Interviewer: The target is the VWFD domain of Bombyx mori hemocytin: VFCNMTGRTFNTFDGMEYKYDVCFHMLARDNKFDAWLIIVRKNCRLDGCTNELIVMQDDQLIQVKPNMMVTYNNYEYTIEQTKKICFQKNSFDVDRLGNGISITSRKYNFTVLFNKEGDVKIGVLKKHMGGVDGLCGAYDGSLANERRLPDGRVATSIDEFGRSWAKPGVPADACA

The starting minibinder is: LSRRERRILRYALLDLAAAIDDVRDGYSFSEREFTRQMREIGASPATIQRDLRTVRKVQAEVAS

Predicted structure:
């Protein structure tokens, strides 16, 4: 099952389509064991904004920029260098895919695709049902509870839903 | 670690990653603002100081 973020348009794991402008937001997380999470960060400079992908599992963090350079352990690598490092550390399966990158966790059974346009696609298995939430929706087989907040309530609007998944502490004008 | 403690550590890692990004992109870095953000997520003083040391190391590398 897949979630897509293309531009500002989301298609959730259970099939809800909506629009929301992300800033520094949780797309999907393991809400059962807190073992992994997937975040998009909009990085805004004087010449505009770009999406960055952040993937964590356990205490490992990979960050990918639209130029497809990868930050791992505070150093910057190509996709190919990252693939070798992650293979040696038995962490992520990393591959170049088209104009983008594929990051797979064999340990936690998820895949993330990210491209130069800043689009994100997240794949999870049916066995994750009931254990994943975020802007990709609560994966529970029902559209009724799709806008689930981090605290378990269901949002009454898309704006409430989107705000609830923002990382705390981000300055109000960070993505303006 | 408790679930709460894990979430705090993850948010701290996100703040650190963003700070390193800013430094490497040639943007100014405010230790005061970074500290404020880290306190807001509940990070300990020890975590904040460790992460500040990491950012300073990156600043030195960029300057060389």
């Amino acid at each position: 099952v897949f979630c897509n973020m293309t531009g500002r348009t989301f298609n959730t794991f259970d099939g809800m389509e909506y629009k929301y402008d992300v800033c520094f937001h949780m797309l999907a997380r393991d809400n059962k064991f807190d073992a992994w999470l997937i975040i998009v960060r909009k990085n805004c400079r004087l010449d505009g904004c770009t999406n960055e992908l952040i993937v964590m599992q356990d205490d490992q963090l990979i960050q990918v920029k639209p130029n497809m350079m990868v930050t791992y352990n505070n150093y910057e690598y190509t996709i190919e260098q990252t693939k070798k490092i992650c293979f040696q550390k038995n962490s992520f399966d990393v591959d170049r895919l088209g104009n983008g990158i594929s990051i797979t966790s064999r340990k936690y059974n998820f895949t993330v695709l990210f491209n130069k346009e800043g689009d994100v696609k997240i794949g999870v298995l049916k066995k994750h049902m009931g254990g994943v939430d975020g802007l990709c929706g609560a994966y529970d087989g029902s559209l009724a509870n799709e806008r689930r907040l981090p605290d378990g309530r269901v949002a009454t609007s898309i704006d409430e839903f989107g705000r609830s998944w923002a990382k705390p502490g981000v300055p109000a004008d960070a993505c303006a | 670690l408790s679930r709460r403690e894990r979430r705090i550590l993850r948010y701290a890692l996100l703040d650190l990653a963003a700070a390193i990004d800013d430094v490497r992109d040639g943007y100014s870095f405010s230790e005061r603002e970074f500290t404020r953000q880290m306190r807001e997520i509940g990070a300990s003083p020890a975590t904040i100081q460790r992460d500040l040391r990491t950012v300073r190391k990156v600043q030195a590398e960029v300057a060389s």

Designer: Every structure and binding effect here is predicted rather than measured.

Interviewer: Binder Arg10 touches target Asp34, Ala35, Leu37 and Met56; Tyr11 touches Lys167 and Pro168; Tyr27 touches Arg45 and Leu46. Can R10M, Y11F and Y27K be regarded as beneficial?

Designer: Yes, predicted binding improves, and this variant becomes the incumbent. Met10 lies against target Ala35, Trp36, Leu37 and Met56, Phe11 adds Met26, and Lys27 hydrogen-bonds to Asn43. Nonpolar side chains probably suit the greasy patch around Leu37, though no mutation is isolated.

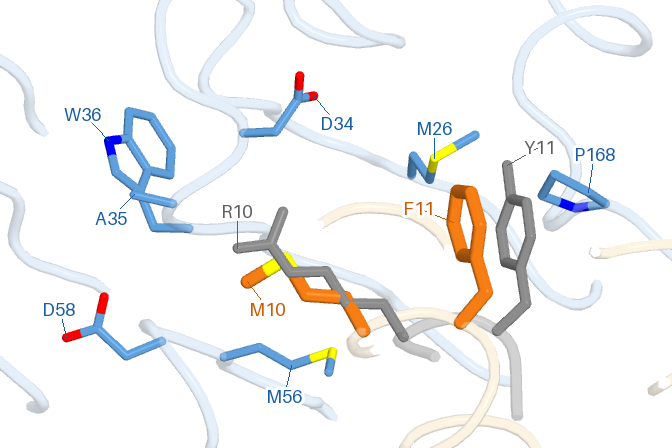
R10M and Y11F near target Met26, Ala35 and Met56, with old side chains gray, new ones orange and target residues blue. Throughout, dashed lines are the polar contacts of just the one model drawn; a bond that most other predictions lack is treated as absent in the text.

Interviewer: Arg3 pairs with target Asp34, Leu13 touches Met56 and Asp59, and Ile41 touches Pro168. Does the R3K, L13I, I41V variant gain or lose affinity?

Designer: Neither; predicted affinity is conserved, so the incumbent stays. All three replacements keep those partners, and Ile13 adds target Leu61. Similar chemistry apparently does similar work.

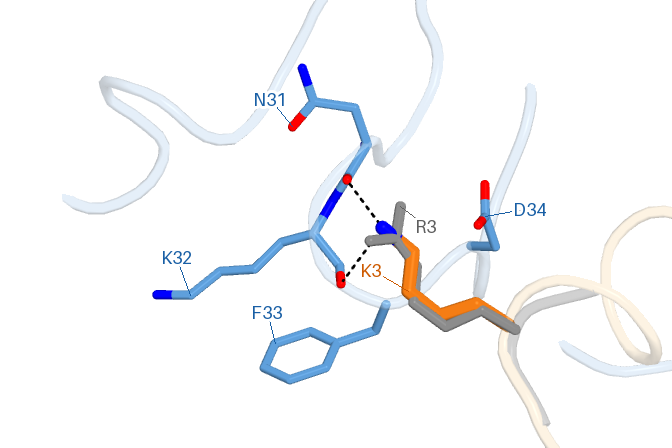
R3K beside target Asn31, Lys32 and Asp34.

Interviewer: Arg6 pairs with target Asp58, Met10 covers the Leu37 patch, Asp21 pairs with Arg41 and Lys65, and Glu33 grazes Pro171. Do R6W, M10I, D21N and E33F weaken binding?

Designer: Yes, severely, in the prediction. No reliable bound arrangement emerges, so contacts cannot say which mutation matters.

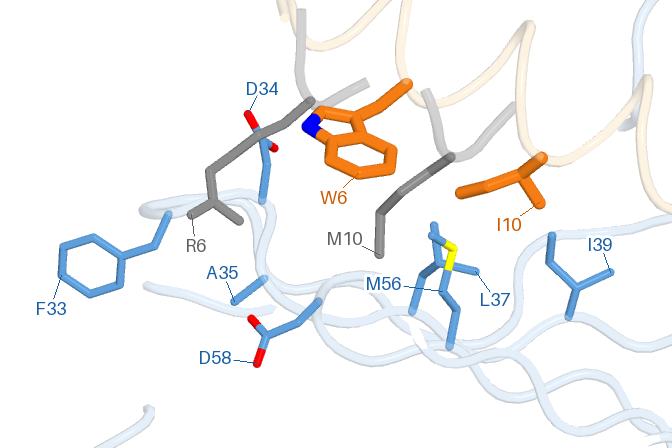
M10I and R6W near target Asp34, Leu37 and Asp58.

Interviewer: Leu13 touches target Met56 and Asp59, Ala18 meets Phe24 and Arg41, Lys27 bonds to Asn43, and Glu40 rests on Gly169. Do L13R, A18V, K27Y and E40A hurt or help?

Designer: Neither, as modelled. Arg13 keeps only target Asp59, Val18 retains both partners, Tyr27 bonds to Arg45, and Ala40 hardly reaches Gly169. Gains and losses may cancel.

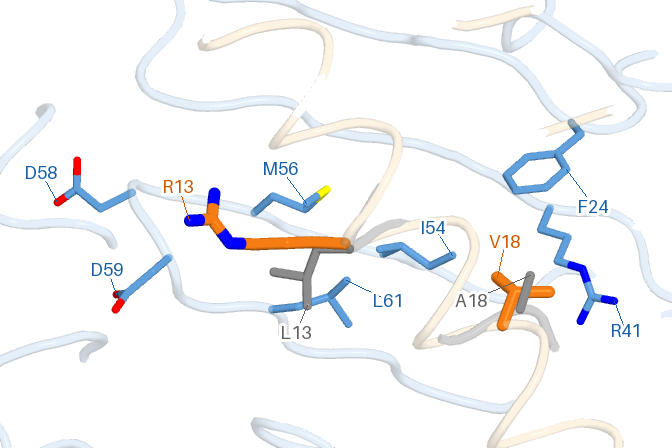
L13R and A18V near target Phe24, Arg41 and Asp59.

Interviewer: Met10 covers the target's Leu37 patch, Ala17 touches Leu61, Ala18 meets Phe24 and Arg41, and Glu33 grazes Pro171. Evaluate M10D, A17H, A18T and E33Y.

Designer: Predicted affinity decreases. Asp10 keeps only target Met56 and Thr18 loosens its contacts, although His17 bonds to Gln63 and Tyr33 to Gly169. A carboxylate against a nonpolar surface is plausibly costly, since it must shed water.

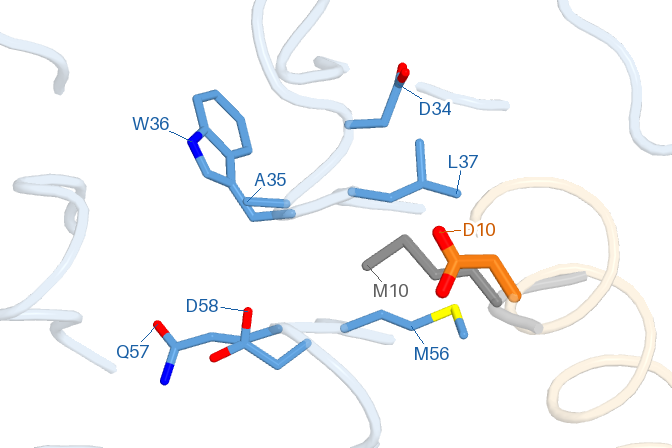
M10D near target Ala35, Leu37 and Met56.

Interviewer: Along the first helix, Leu13 touches target Met56 and Asp59, Ala17 touches Leu61, and Ala18 meets Phe24 and Arg41. Are L13I, A17G and A18V beneficial?

Designer: Yes, slightly, by prediction, and all three carry forward. Ile13 keeps the same partners, Gly17's backbone bonds to target Gln63, and Val18 brushes Phe24, Arg41, Ile54 and Gln63. Glycine may let the helix settle closer to the target's strands.

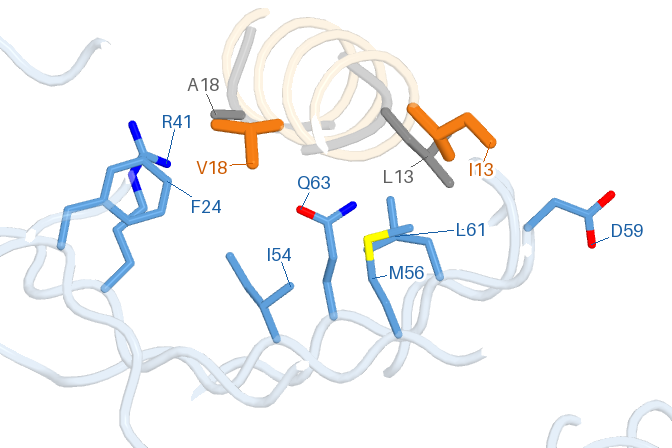
L13I and A18V near target Phe24, Ile54 and Met56.

Interviewer: Arg3 pairs with target Asp34 and Asp15 with Lys167, while Glu40 touches Gly169 and Ile41 touches Pro168. Does the R3K, D15N, E40V, I41V variant gain or lose affinity?

Designer: It gains predicted affinity and becomes the incumbent. Lys3 rests against target Lys32 and Asp34, Asn15 and the unchanged Gln37 hydrogen-bond to Lys167, Val40 covers Pro168 and Gly169, and Val41 only grazes Pro168. A better fit to that target loop may outweigh the lost salt bridges, but the credit belongs to the set.

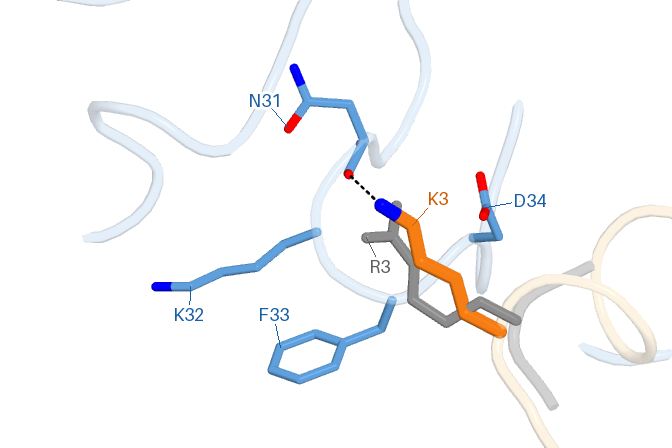
R3K near target Asn31, Lys32 and Asp34.

Interviewer: Met10 covers the target's Leu37 patch, Leu14 touches Ile54, Met56 and Lys167, and Ile20 meets Asn74. Do M10R, L14I and I20Q hurt or help?

Designer: They hurt predicted binding. Yet Arg10 gains backbone hydrogen bonds and a salt bridge to target Asp58, Ile14 adds Leu37, and Gln20 bonds to Asn74. The contacts don't explain the loss; partly burying arginine's charge might.

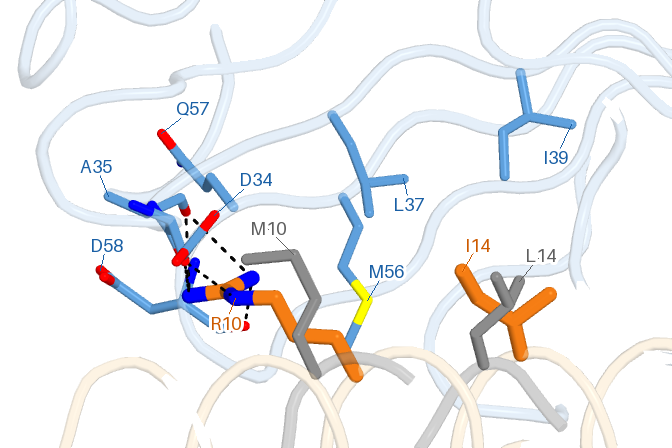
M10R and L14I near target Leu37, Met56 and Asp58.

Interviewer: Arg6 bonds to target Phe33's backbone, Asp21 pairs with Lys65, Asp22 with Arg41, and Lys27 bonds to Asn43. Do R6Y, D21Y, D22E and K27Y weaken binding?

Designer: Yes, the predicted loss is large. Tyr6 bonds to target Asp58, Tyr21 to Glu52 and Tyr27 to Arg45, while Glu22 keeps Arg41. However, binder Met10 loses target Leu37, and Leu14 loses Met56, suggesting that the added bulk disturbs the central packing.

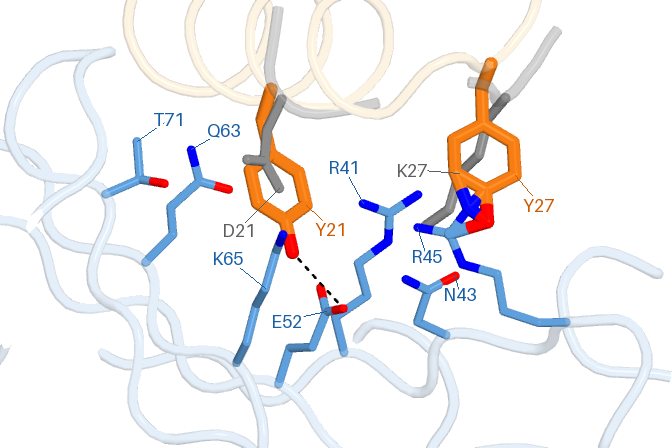
D21Y and K27Y near target Arg45, Glu52 and Lys65.

Interviewer: Asn15 hydrogen-bonds to target Lys167, Gly17 to Gln63, and Lys27 to Asn43. Evaluate N15D, G17A and K27Y.

Designer: There is no discernible effect on computed affinity. Asp15 forms a salt bridge with target Lys167, Ala17 touches Leu61, and Tyr27 bonds to Asn43, Cys44 and Arg45. Binder Gln37 loses its bond to Lys167, and the exchange seems roughly even.

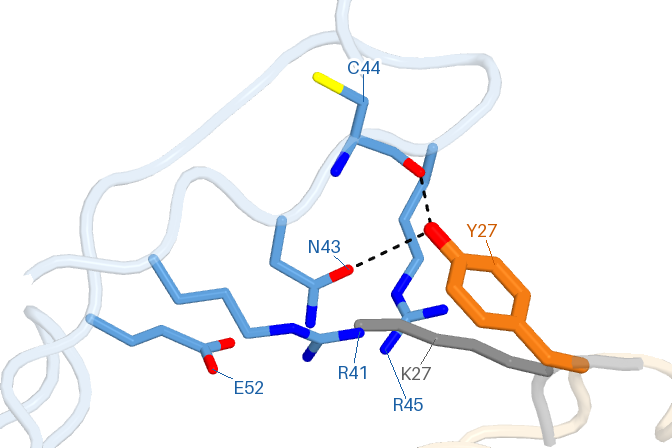
K27Y near target Asn43, Cys44 and Arg45.

Interviewer: Gly17 and Lys27 still bond to target Gln63 and Asn43, Gln37 bonds to Lys167, and Thr47, in the third helix, has no lasting partner. Are G17A, K27Y, Q37E and T47V beneficial?

Designer: No, they are predicted to be inconsequential. Ala17 meets target Leu61, Tyr27 meets Arg45, Glu37 pairs with Lys167, and Val47 stays unengaged. These look like comparable alternatives to the old contacts.

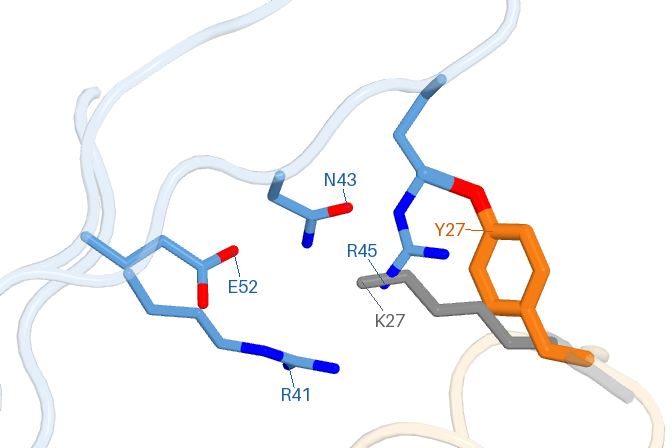
K27Y near target Arg41, Asn43 and Arg45.

Interviewer: Ile13 touches target Met56 and Asp59, while Gly17 bonds to Gln63, Arg24 to Asn74, and Gln37 to Lys167. Does the I13M, G17K, R24H, Q37S variant gain or lose affinity?

Designer: It loses predicted affinity. Met13 and Lys17 reach target Leu61 and Ser37 bonds to Gly169, but His24 disengages. Binder Ile20 and Asp21 also lose their respective links to target Asn74 and Lys65, so the long lysine may lift that end of the helix.

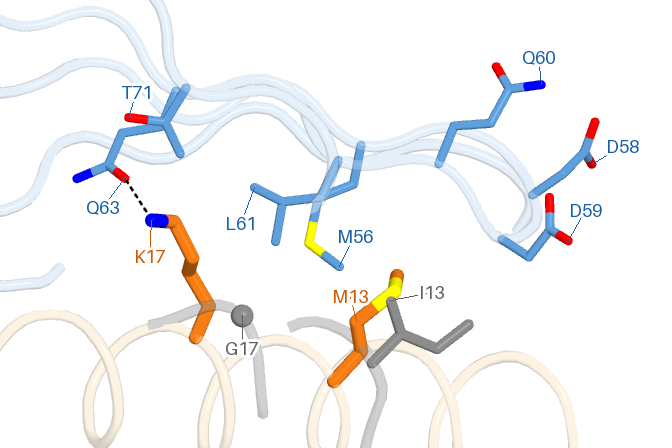
I13M and G17K near target Met56, Leu61 and Gln63.

Interviewer: Arg7 touches target Asp34, Ile13 touches Met56 and Asp59, Asp21 pairs with Lys65 near Glu52, and Val40 covers Pro168 and Gly169. Do R7Y, I13N, D21T and V40Y weaken binding?

Designer: No, modelled binding looks unaffected. Tyr7 grazes target Asp34, Asn13 keeps Met56 and bonds to Asp59's backbone, Thr21 bonds to Gln63, and Tyr40 retains both partners. Relieving repulsion from target Glu52 may offset the lost salt bridge.

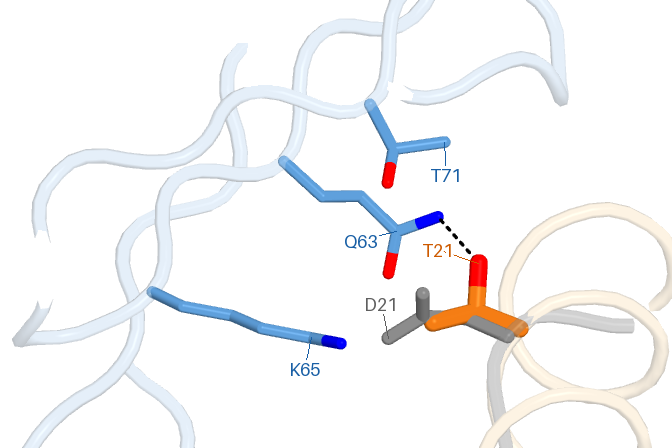
D21T near target Gln63, Lys65 and Thr71.

Interviewer: Met10 covers the target's Leu37 patch, Val18 touches Phe24, and Glu33 brushes Gly169 and Pro171. Do M10W, V18Y and E33V hurt or help?

Designer: They hurt predicted binding badly, leaving no trustworthy complex to inspect. Large rings may not fit beneath the first helix, though that is conjecture.

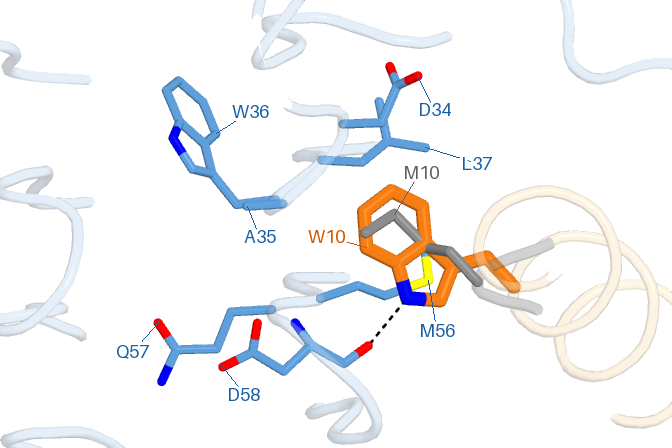
M10W near target Trp36, Leu37 and Met56.

Interviewer: Asp21 pairs with target Lys65 and Lys27 bonds to Asn43, while binder Ser28 and Thr47 lack regular partners. Evaluate D21S, K27Y, S28P and T47V.

Designer: Expected affinity is essentially unchanged. Ser21 hydrogen-bonds to target Lys65 and Tyr27 to Arg45; Pro28 and Val47 remain unengaged. A small polar residue seems sufficient at binder position 21.

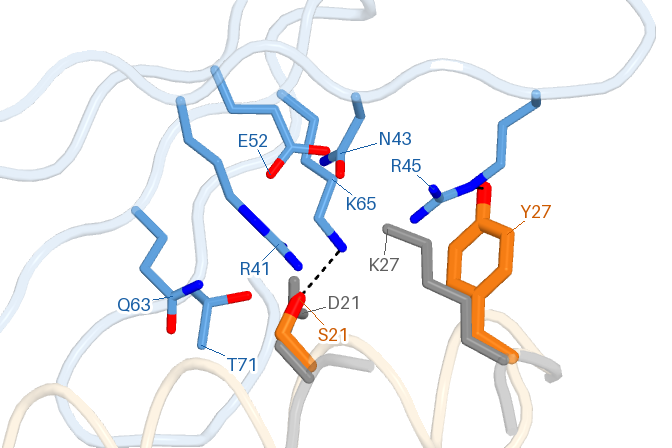
D21S and K27Y near target Asn43, Arg45 and Lys65.

Interviewer: Lys3 meets target Asn31, Lys32 and Asp34, Ile13 touches Met56 and Asp59, Gln37 bonds to Lys167, and binder Leu9 is unengaged. Are K3R, L9Q, I13L and Q37M beneficial?

Designer: No, the predicted effect is negligible. Arg3 pairs with target Asp34, Gln9 stays free, Leu13 keeps both partners, and Met37 only skims Lys167. Preserved central packing probably explains the tolerance.

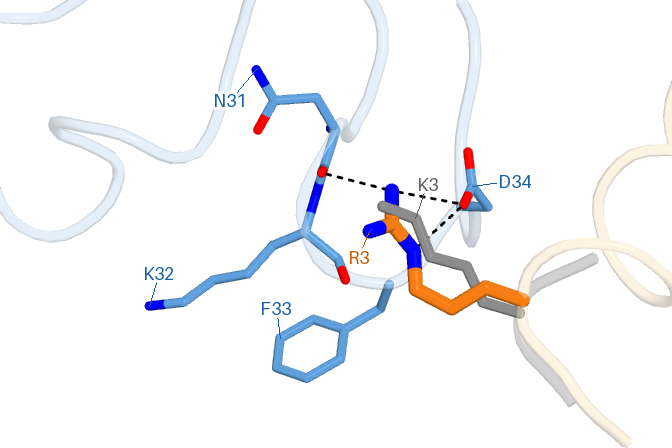
K3R near target Asn31, Lys32 and Asp34.

Interviewer: Lys3 rests on the target's Asp34 loop, Met10 covers the Leu37 patch, and Lys27 bonds to Asn43. Does the K3R, M10L, K27Y variant gain or lose affinity?

Designer: It loses a great deal of predicted affinity, and its placement becomes uncertain. K3R and K27Y are tolerated in other variants, so suspicion falls on M10L. Branched leucine may not fit where flexible methionine does.

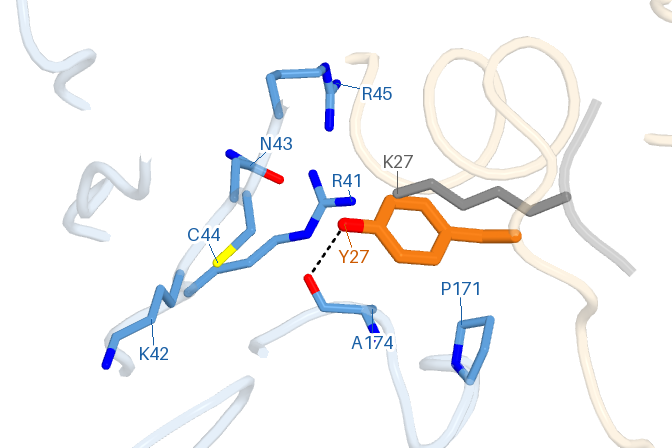
K27Y near target Arg41, Asn43 and Arg45, with the old binder laid onto the new pose.

Interviewer: Ile13 touches target Met56 and Asp59, while second-helix Arg36 bonds to Gly169's backbone and Val40 covers Pro168 and Gly169. Do I13W, R36K and V40Q weaken binding?

Designer: Yes, greatly, as computed. Trp13 reaches target Leu61, Asn73 and Asn74, but Lys36 and Gln40 disengage. Binder Phe11 also loses target Pro168, and Leu14 loses Met56. Both the bulky ring and the released loop could contribute.

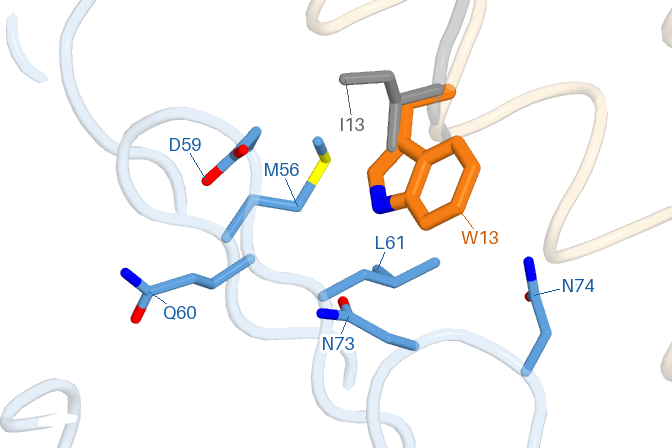
I13W near target Met56, Leu61 and Asn74.

Interviewer: Phe11 touches target Met26, Leu37 and Pro168, Gly17 bonds to Gln63, and Glu33 brushes Gly169 and Pro171. Do F11K, G17N and E33L hurt or help?

Designer: They hurt, according to the prediction. Lys11 and Leu33 find no stable partner, while Asn17 touches target Leu61 and bonds to Gln63. Losing the aromatic packing is a likely cause, though crowding at position 17 may contribute.

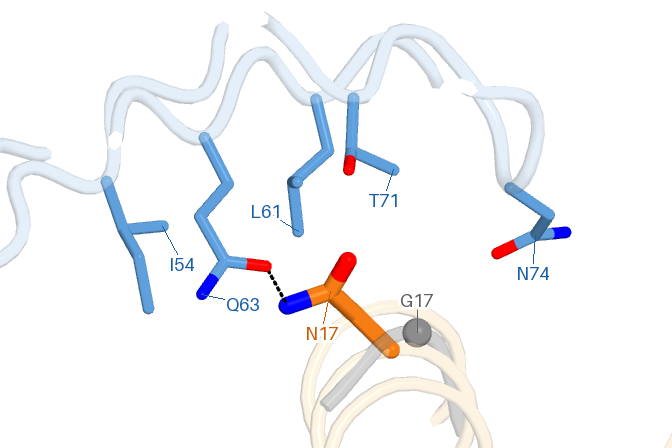
G17N near target Leu61 and Gln63.

Interviewer: Which design is best overall?

Designer: The incumbent carrying R3K, R10M, Y11F, L13I, D15N, A17G, A18V, Y27K, E40V and I41V. It is predicted to bind far better than the start, with a confidently modelled interface.

Its sequence is: LSKRERRILMFAILNLGVAIDDVRDGKSFSEREFTRQMRVVGASPATIQRDLRTVRKVQAEVAS

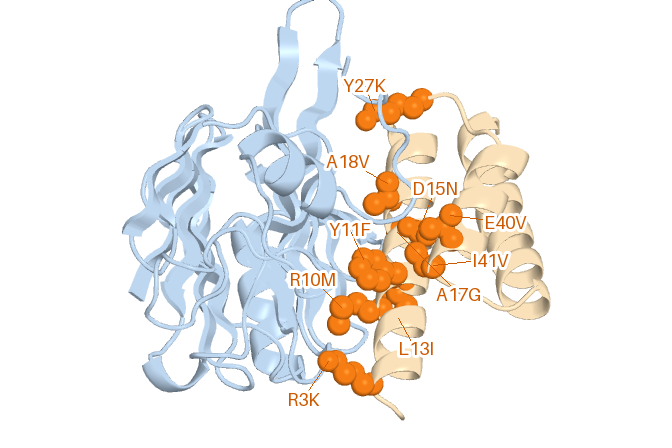
The final complex, with the target pale blue, the binder pale orange and side chains differing from the start as orange spheres.

Interviewer: What does this target want from a binder?

Designer: The predictions favor a nonpolar face on the first helix: Met10 against target Ala35, Trp36, Leu37 and Met56, Phe11 against Met26, Leu37 and Pro168, and Leu14 against Ile54 and Met56. They favor glycine or alanine at binder position 17, and alanine or valine at 18.

Around that core, they favor a small polar residue at 21 facing target Gln63 and Lys65, an acid at 22 for Arg41, and arginine at 24 for Asn74's backbone. Binder Asn15, Arg36, Gln37 and Val40 hold the target loop from Lys167 to Gly169. Binder position 3 accepts lysine or arginine, 27 accepts lysine or tyrosine, and 13 accepts several chemistries.

Since the mutations come in groups, the warnings are inferences. The predictions disfavor replacing binder Met10, even with leucine or isoleucine, putting lysine at 11, going beyond alanine's size at 17, and placing large rings at 6, 13, 18 or 21. Extra hydrogen bonds at the rim do not appear to repay lost packing at the centre.